Client: The target is the phosphate ABC transporter substrate-binding protein from Alcanivorax: MIMKKWIISLLLTLSATLHAEPVVVVSASSELTMLTQDEVRQLFNGLTRRASGVALKPLDLPAQSAERTGFYQRVMGKSAEQMKSYWARMIFTGRGMPPREVSSDREMVMLVGSNRNFIGYVDETKVSPQLKVVYRP

The starting minibinder is: SVEVQKRKYKNFMKRKRKELRRLRKELKAAKGDKEKRAELRFDRDEAKNNMKSYRDVFVDFLKKAAAQ

A model of the two together, with the target as the first chain:
Amino acid sequence: MIMKKWIISLLLTLSATLHAEPVVVVSASSELTMLTQDEVRQLFNGLTRRASGVALKPLDLPAQSAERTGFYQRVMGKSAEQMKSYWARMIFTGRGMPPREVSSDREMVMLVGSNRNFIGYVDETKVSPQLKVVYRP
Amino acid sequence: SVEVQKRKYKNFMKRKRKELRRLRKELKAAKGDKEKRAELRFDRDEAKNNMKSYRDVFVDFLKKAAAQ
């Protein structure tokens, strides 16, 4: 009898942990308020360097990070291998270079928070007061 | 072709090495200017990242060409 209550509680807890979402962030001091998914895609695909009149430099998390994989799946609809192929085509045709890669989510928060022209992404639980969310998937 | 991609890669790396030498000189000349140095460090790190990205893509291209 007691075992059934704990098993149900455990299953509900496990379900809650599967729904964390990456968010797109800029400095809290930025003039941006909101971006569309298409604007985010164009920035992170290297197709534009501006959104809403603001020059933006996109940053990427490390290639091995789950947050990066989740961001590209949710926002771009692409796997890590599909993004690798996309950038290979862009590089070989001279049409663009991938975003600068930072070393960690901690560095992402620090750089984006201190530079008005940087745009990045983090797990929503890692948003700090120095950041402003401009897009939620 | 492989030969075309080798030439593009070599020229890109040559341009980036020249850019890195220029940026390092400008960093020395900008001693005491925090804003200018922050801009120059970003450009340096971006150039290094671009060289790494192109190298990784080019290595994969050569592996695929060799497997044909």
């Amino acid at each position: 009898m007691i075992m059934k209550k704990w098993i149900i509680s455990l299953l509900l807890t496990l379900s809650a942990t599967l729904h964390a979402e990456p968010v797109v962030v800029v400095s809290a001091s930025s003039e941006l308020t909101m971006l569309t998914q298409d604007e985010v895609r164009q920035l992170f695909n290297g197709l534009t360097r501006r959104a809403s009149g603001v020059a933006l430099k996109p940053l990427d998390l490390p290639a091995q990070s789950a947050e990066r994989t989740g961001f590209y799946q949710r926002v771009m609809g692409k796997s890590a291998e599909q993004m690798k192929s996309y950038w290979a085509r862009m590089i070989f045709t001279g049409r663009g270079m991938p975003p600068r890669e930072v070393s960690s989510d901690r560095e992402m928060v620090m750089l984006v928070g201190s530079n008005r022209n940087f745009i990045g992404y983090v797990d929503e639980t890692k948003v700090s007061p120095q950041l402003k969310v401009v897009y939620r998937p | 072709s492989v030969e075309v991609q080798k030439r593009k890669y070599k020229n890109f790396m040559k341009r980036k090495r020249k850019e890195l030498r220029r940026l390092r000189k400008e960093l020395k000349a900008a001693k005491g200017d925090k804003e200018k140095r922050a801009e120059l460090r970003f450009d340096r790190d971006e150039a290094k990242n671009n060289m790494k990205s192109y190298r990784d893509v080019f290595v994969d291209f050569l592996k695929k060409a060799a497997a044909q």

Consultant: All structures here are models, and the effects on binding are computed estimates that no experiment has tested.

Client: The first candidate changes the binder's F to V at position 61, where the second helix rests against target F92. How does it fare?

Consultant: It scores below the starting design, which stays the incumbent. V61 has no lasting target contact, and other interactions disappear, including binder D60's salt bridge to target K84. Valine probably offers too little surface to replace the ring.

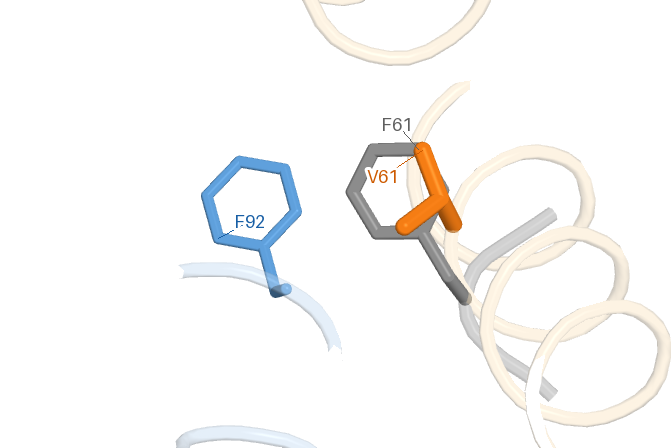
F to V at position 61 beside target F92, with the old side chain gray, the new one orange and the target blue. Here and below, any dashes link polar atoms that lie close in one sampled model; the text follows the consensus of the predictions, so the two can differ.

Client: What about V to M at position 57? This second-helix valine touches target A88, I91 and F92.

Consultant: Predicted affinity is far lower, and no reliable binding arrangement emerges. The patch is hydrophobic, but a long, flexible methionine may fit its shape poorly.

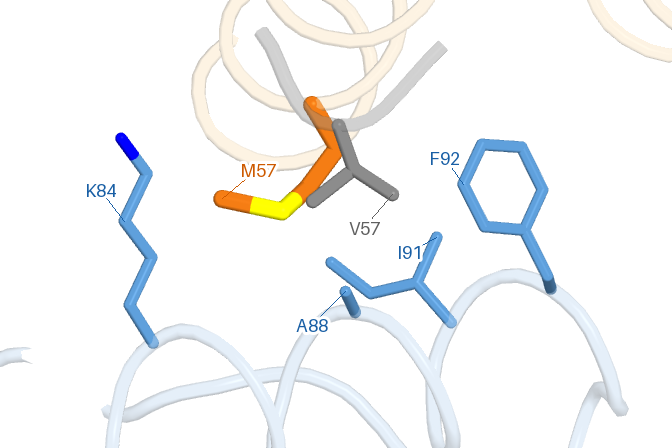
V to M at position 57, with target K84, A88, I91 and F92.

Client: Binder N49, also on the second helix, lies against target R100. What does N to F at position 49 do?

Consultant: It is predicted to strengthen binding, and this candidate becomes the incumbent. F49 spreads across target P98, P99, R100 and E101. A flat ring plausibly suits this loop, where the prolines and arginine's hydrocarbon stem offer nonpolar surface.

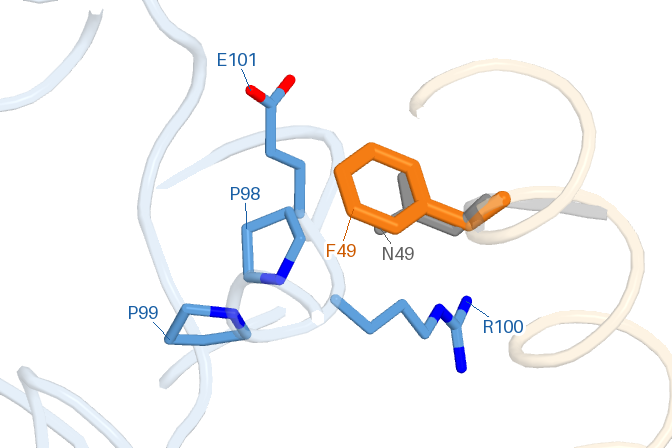
N to F at position 49, with target P98, P99, R100 and E101.

Client: Next come Q to F at position 5, which meets target F92 from the first helix, and F to D at position 49, on that proline loop.

Consultant: The pair is inferior by the score. F5 still meets F92, while D49 keeps R100 and hydrogen-bonds to the E101 backbone but leaves both prolines. Binder V57 and F61 also lose F92. Reduced nonpolar contact may be the cost, though neither substitution is isolated.

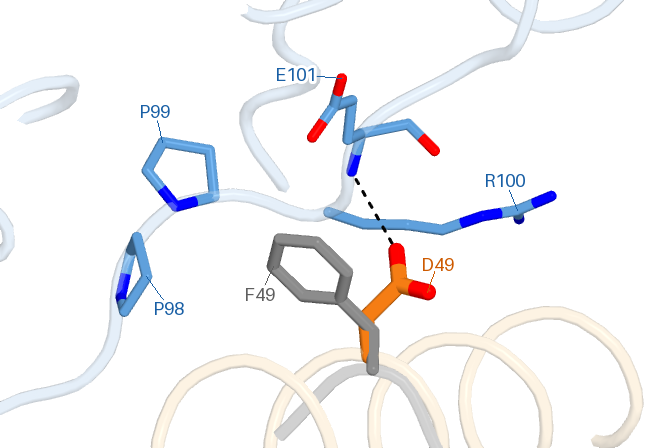
F to D at position 49, with target P98 through E101.

Client: Suppose two rings grow: F to W at position 12, touching target M97, and F to W at position 42, touching target K57, L59, R100 and F118.

Consultant: Predicted affinity is about the same, so the incumbent stays. W12 keeps M97, and W42 keeps all those partners except K57. The larger rings seem to be tolerated without finding anything extra to hold.

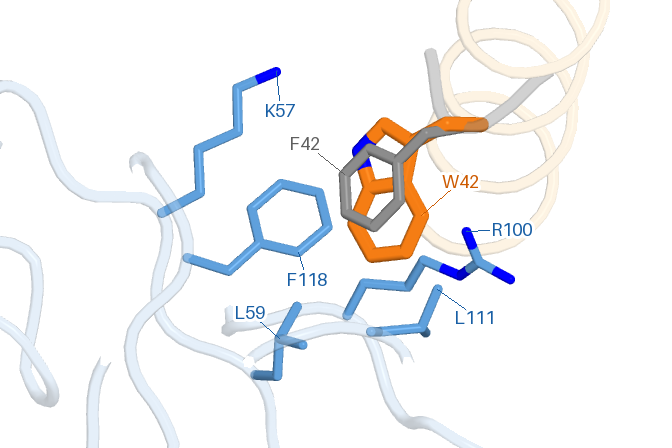
F to W at position 42, with target K57, L59, R100 and F118.

Client: And if F to W at position 42, at that same patch, comes with Y to L at position 54, whose tyrosine contacts target I91?

Consultant: That is computed to be highly unfavorable. W42 again touches L59, R100 and F118, and L54 still reaches I91, so the contacts hardly explain the drop. Since W42 is tolerated in the previous candidate, suspicion falls on losing the tyrosine.

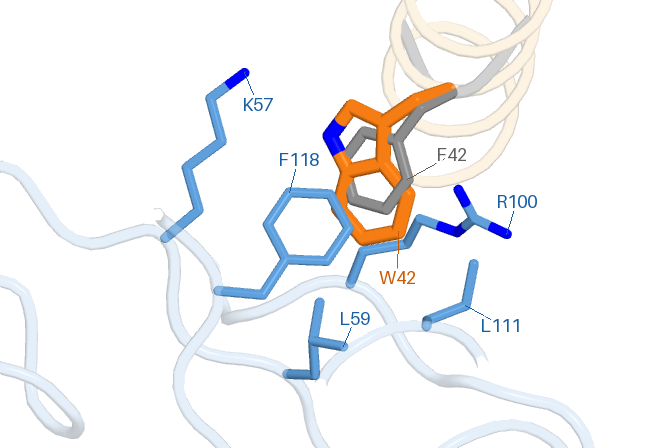
F to W at position 42, among target K57, L59, R100, L111 and F118.

Client: Binder E46 forms a salt bridge with target K57, and binder F61 leans on target F92. How about E to W at position 46 with F to L at position 61?

Consultant: This candidate scores far below the incumbent, and its placement on the target is uncertain. It gives up both a charge pair and an aromatic contact, and either loss could matter.

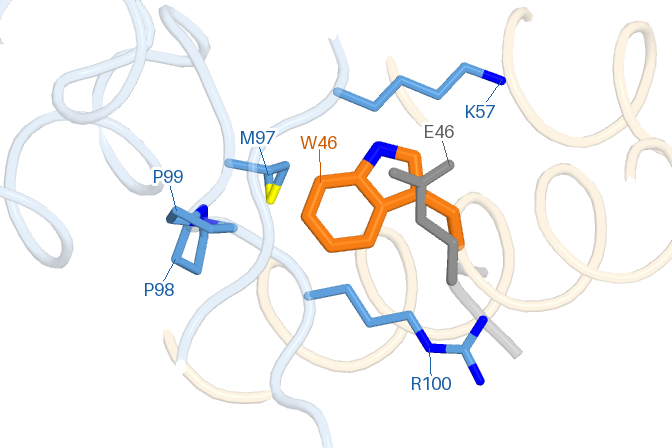
E to W at position 46, with target K57 and M97 through R100.

Client: Now take F to W at position 49, covering target P98 through E101, and N to K at position 50, against target M97.

Consultant: The score is essentially level, and neither is carried forward. W49 lies against P99, R100 and E101 and hydrogen-bonds to the backbone of P98 and P99, while K50 retains M97. The loop appears to accept another aromatic, although added hydrogen bonds need not bring a net gain.

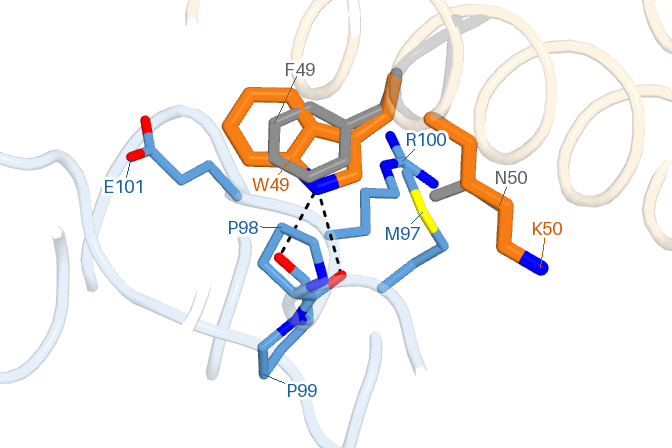
F to W at position 49 and N to K at position 50, with target M97 through E101.

Client: What of F to Y at position 42 plus F to V at position 61? The first ring contacts target K57, L59, R100 and F118, the second target F92.

Consultant: Together they are predicted to weaken binding. Y42 keeps its partners and adds target P58, including a backbone hydrogen bond, and V61 does touch F92 here. Because that valine is unfavorable alone, it may outweigh whatever the tyrosine adds.

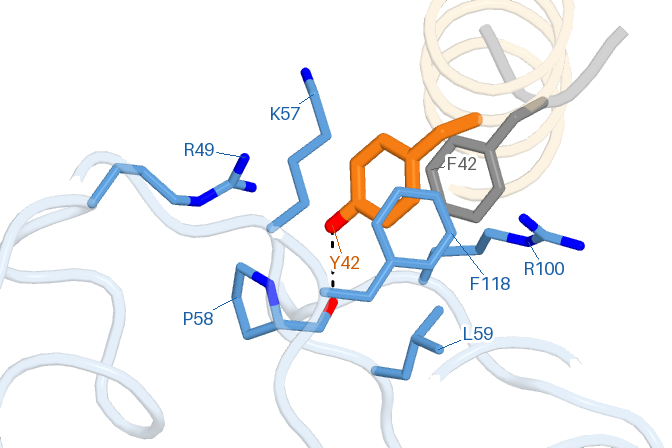
F to Y at position 42, with target K57, P58, L59, R100 and F118.

Client: Another candidate has Q to Y at position 5, next to target F92, and F to M at position 49, along target P98 through E101.

Consultant: It is markedly inferior by the score. Y5 maintains the F92 contact and M49 covers P98 through R100, but E101 is lost, as is binder S53's contact with P98. Methionine may be a poor stand-in for a flat ring, though these modest shifts explain little and Y5 could contribute.

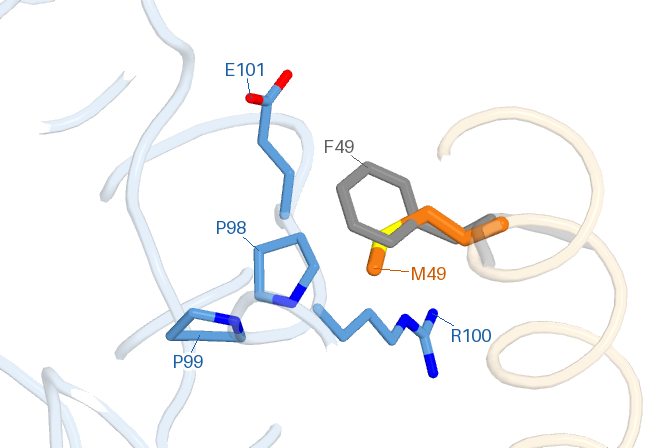
F to M at position 49, with target P98, P99, R100 and E101.

Client: How do F to N at position 42 and V to F at position 57 fare? In the incumbent, F42 touches target K57, L59, R100 and F118, and V57 touches target A88 and F92.

Consultant: Predicted affinity is higher, and both enter the incumbent. N42 retains only F118, while F57 contacts A88, I91 and F92. A rigid ring may cover that hydrophobic helix well, in which case bulk alone would not explain methionine's result there. Still, the gain belongs to the pair.

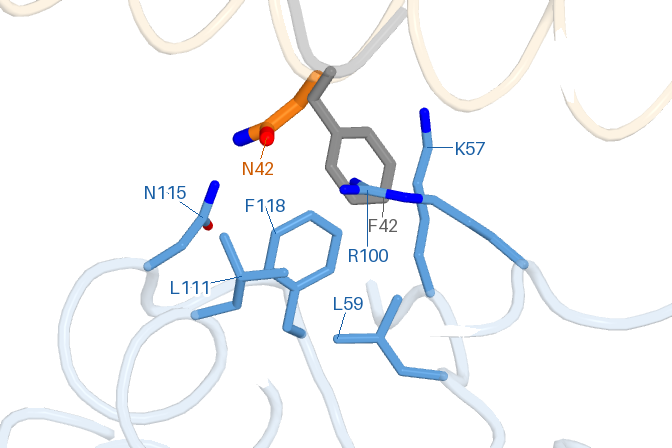
F to N at position 42, with target K57, L59, R100 and F118.

Client: What happens with E to Q at position 19, a first-helix site with no persistent target contact?

Consultant: The computed effect is roughly neutral, so the incumbent keeps E19. Glutamine finds no regular partner either, which probably explains why removing the charge matters so little.

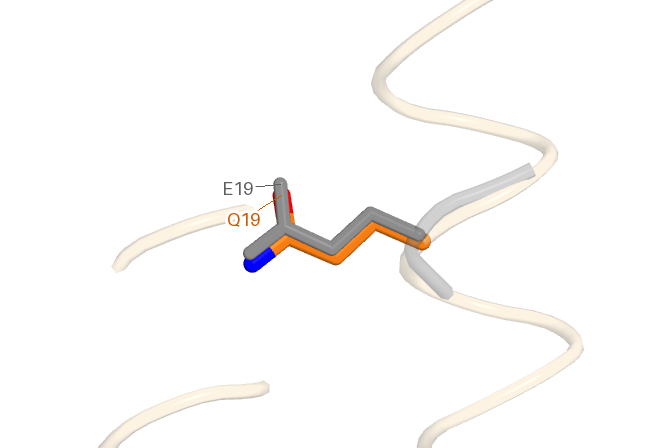
E to Q at position 19, with no target residue near enough to draw.

Client: Consider Q to I at position 5 with E to Y at position 46. The glutamine touches target F92, and the glutamate pairs with target K57.

Consultant: They are predicted to weaken binding greatly, leaving no trustworthy model of the complex. As with tryptophan at 46, tyrosine cannot supply the negative charge for the lysine. That is a plausible cause, although I5 may share the blame.

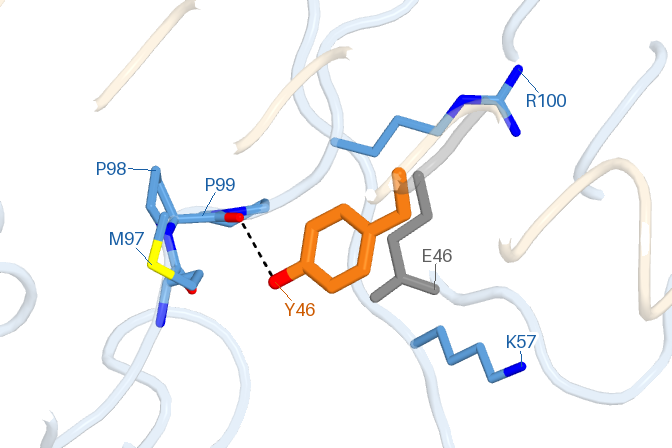
E to Y at position 46, with target K57 and M97 through R100.

Client: And N to F at position 42, now touching target F118, together with F to T at position 49, now on target P99, R100 and E101?

Consultant: This scores well below the incumbent, a large drop with no dependable bound geometry. Earlier incumbents accommodate F42, so I suspect the small threonine, which would cover much less of the loop than a ring.

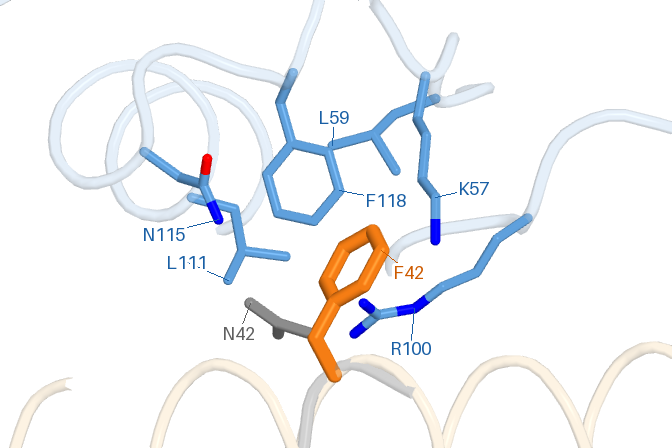
N to F at position 42, overlaid on the earlier design's pose, with target K57, L59, R100 and F118.

Client: Next are M to Q at position 13, in the first helix, and E to D at position 39, in the second. Neither original residue consistently touches the target.

Consultant: The candidate is superior by the score and becomes the incumbent. Q13 has no stable target partner, D39 only grazes target N115, and binder S53 loosens its contact with target P98. The contacts do not explain this gain.

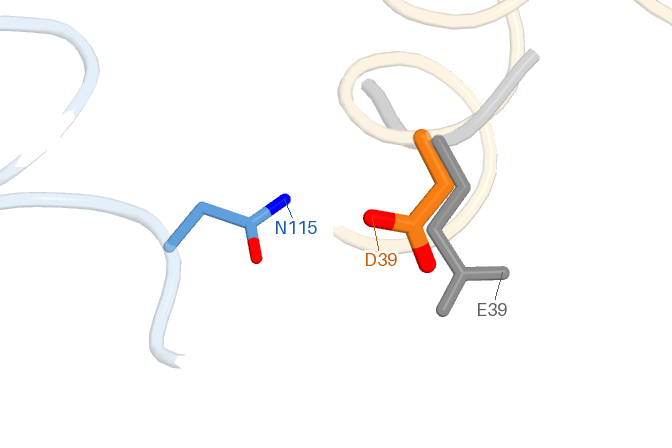
E to D at position 39, with target N115.

Client: What about F to E at position 49, spanning target P98 through E101, and S to M at position 53, which just brushes target I91, M97 and P98?

Consultant: The combination is computed to be strongly unfavorable. M53 settles against P98, but E49 holds only R100 and sits near the like-charged E101. Binder D45 also stops nestling against R100. Lost ring contact and charge repulsion are likely contributors, with methionine's share unknown.

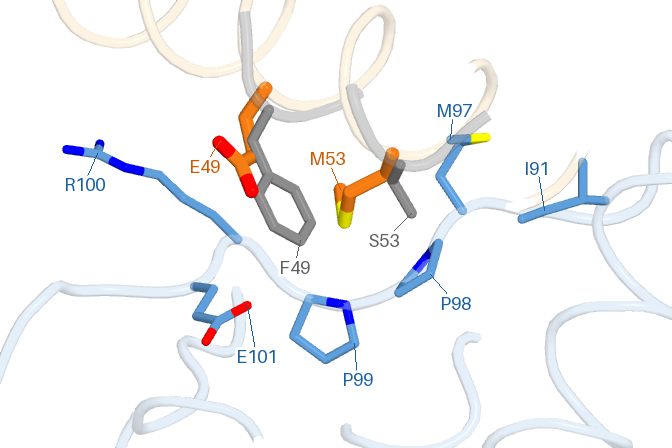
F to E at position 49 and S to M at position 53, with target I91 and M97 through E101.

Client: Binder N42 meets target F118, while binder E46 lies along target K57 and forms a salt bridge with it. What follows from N to I at position 42 and E to I at position 46?

Consultant: Predicted affinity is much lower, and the binder cannot be placed with confidence. This fits the other replacements of E46 and suggests that the salt bridge matters, though each comes with a second substitution.

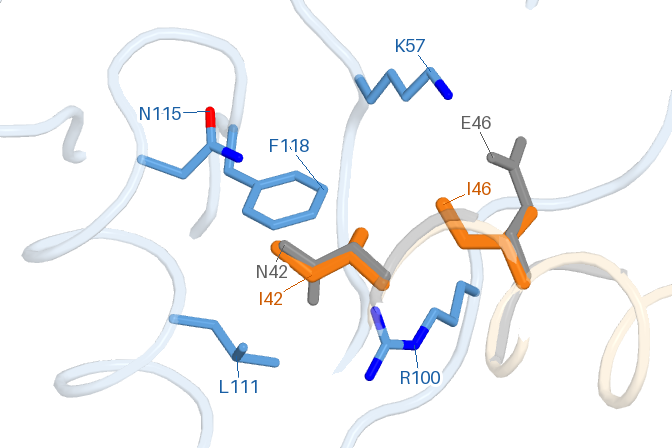
N to I at position 42 and E to I at position 46, overlaid on the earlier design's pose, with target K57, R100 and F118.

Client: How about N to K at position 42, beside target F118, with N to I at position 50, beside target M97?

Consultant: It is far inferior by the score, with no convincing docked arrangement. Lysine might be repelled by target K57 and R100, or branched isoleucine might fit poorly at M97. The two possibilities cannot be separated.

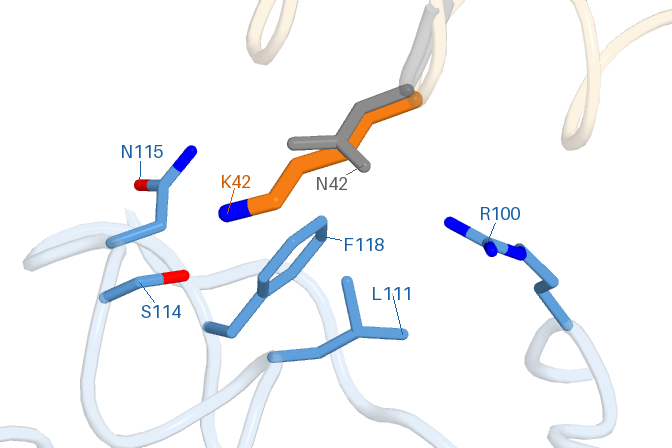
N to K at position 42, overlaid on the earlier design's pose, with target R100, L111, N115 and F118.

Client: Which design is best overall, then?

Consultant: The incumbent, which carries M to Q at position 13, E to D at position 39, F to N at position 42, N to F at position 49 and V to F at position 57. Its predicted affinity is far higher than the starting design's, and its interface is modeled with confidence. Its sequence is: SVEVQKRKYKNFQKRKRKELRRLRKELKAAKGDKEKRADLRNDRDEAKFNMKSYRDFFVDFLKKAAAQ

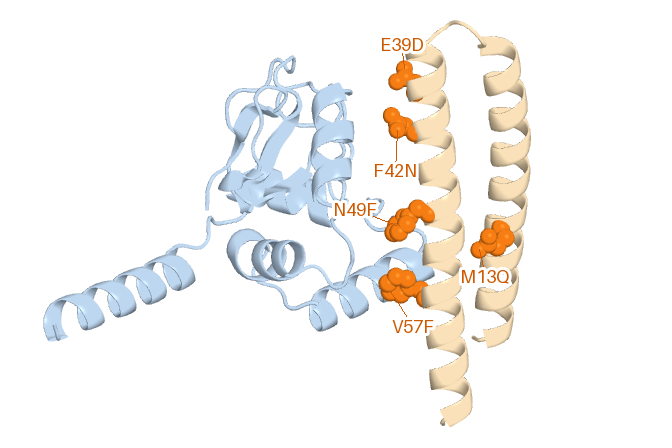
The whole final complex, with the target pale blue, the binder pale orange and side chains that differ from the start as orange spheres.

Client: What does this target want from a binder?

Consultant: The predictions favor a second helix that presents aromatic rings to two surfaces. The clearest case is binder F49 on target P98 through E101, where tryptophan also seems acceptable. On the target's helix, binder Y54 meets I91, binder F57 covers K84, W87, A88 and I91, and binder F61 meets F92.

Acidic residues complement the target's positive charges: binder D43 and E46 pair with target K57, D45 with target R100, and D60 with target K84. Binder Q5 hydrogen-bonds to the backbone of target F92, while binder F12 and N50 touch target M97. Position 42 can do without a ring, at least alongside F57.

The predictions discourage nonaromatic residues at binder positions 49, 54 and 61, methionine at 57, hydrophobic replacements for Q5, and losing the acid at 46. Only the preferences for phenylalanine over asparagine at 49, phenylalanine over valine at 61, and valine over methionine at 57 rest on single substitutions, so the rest are more tentative.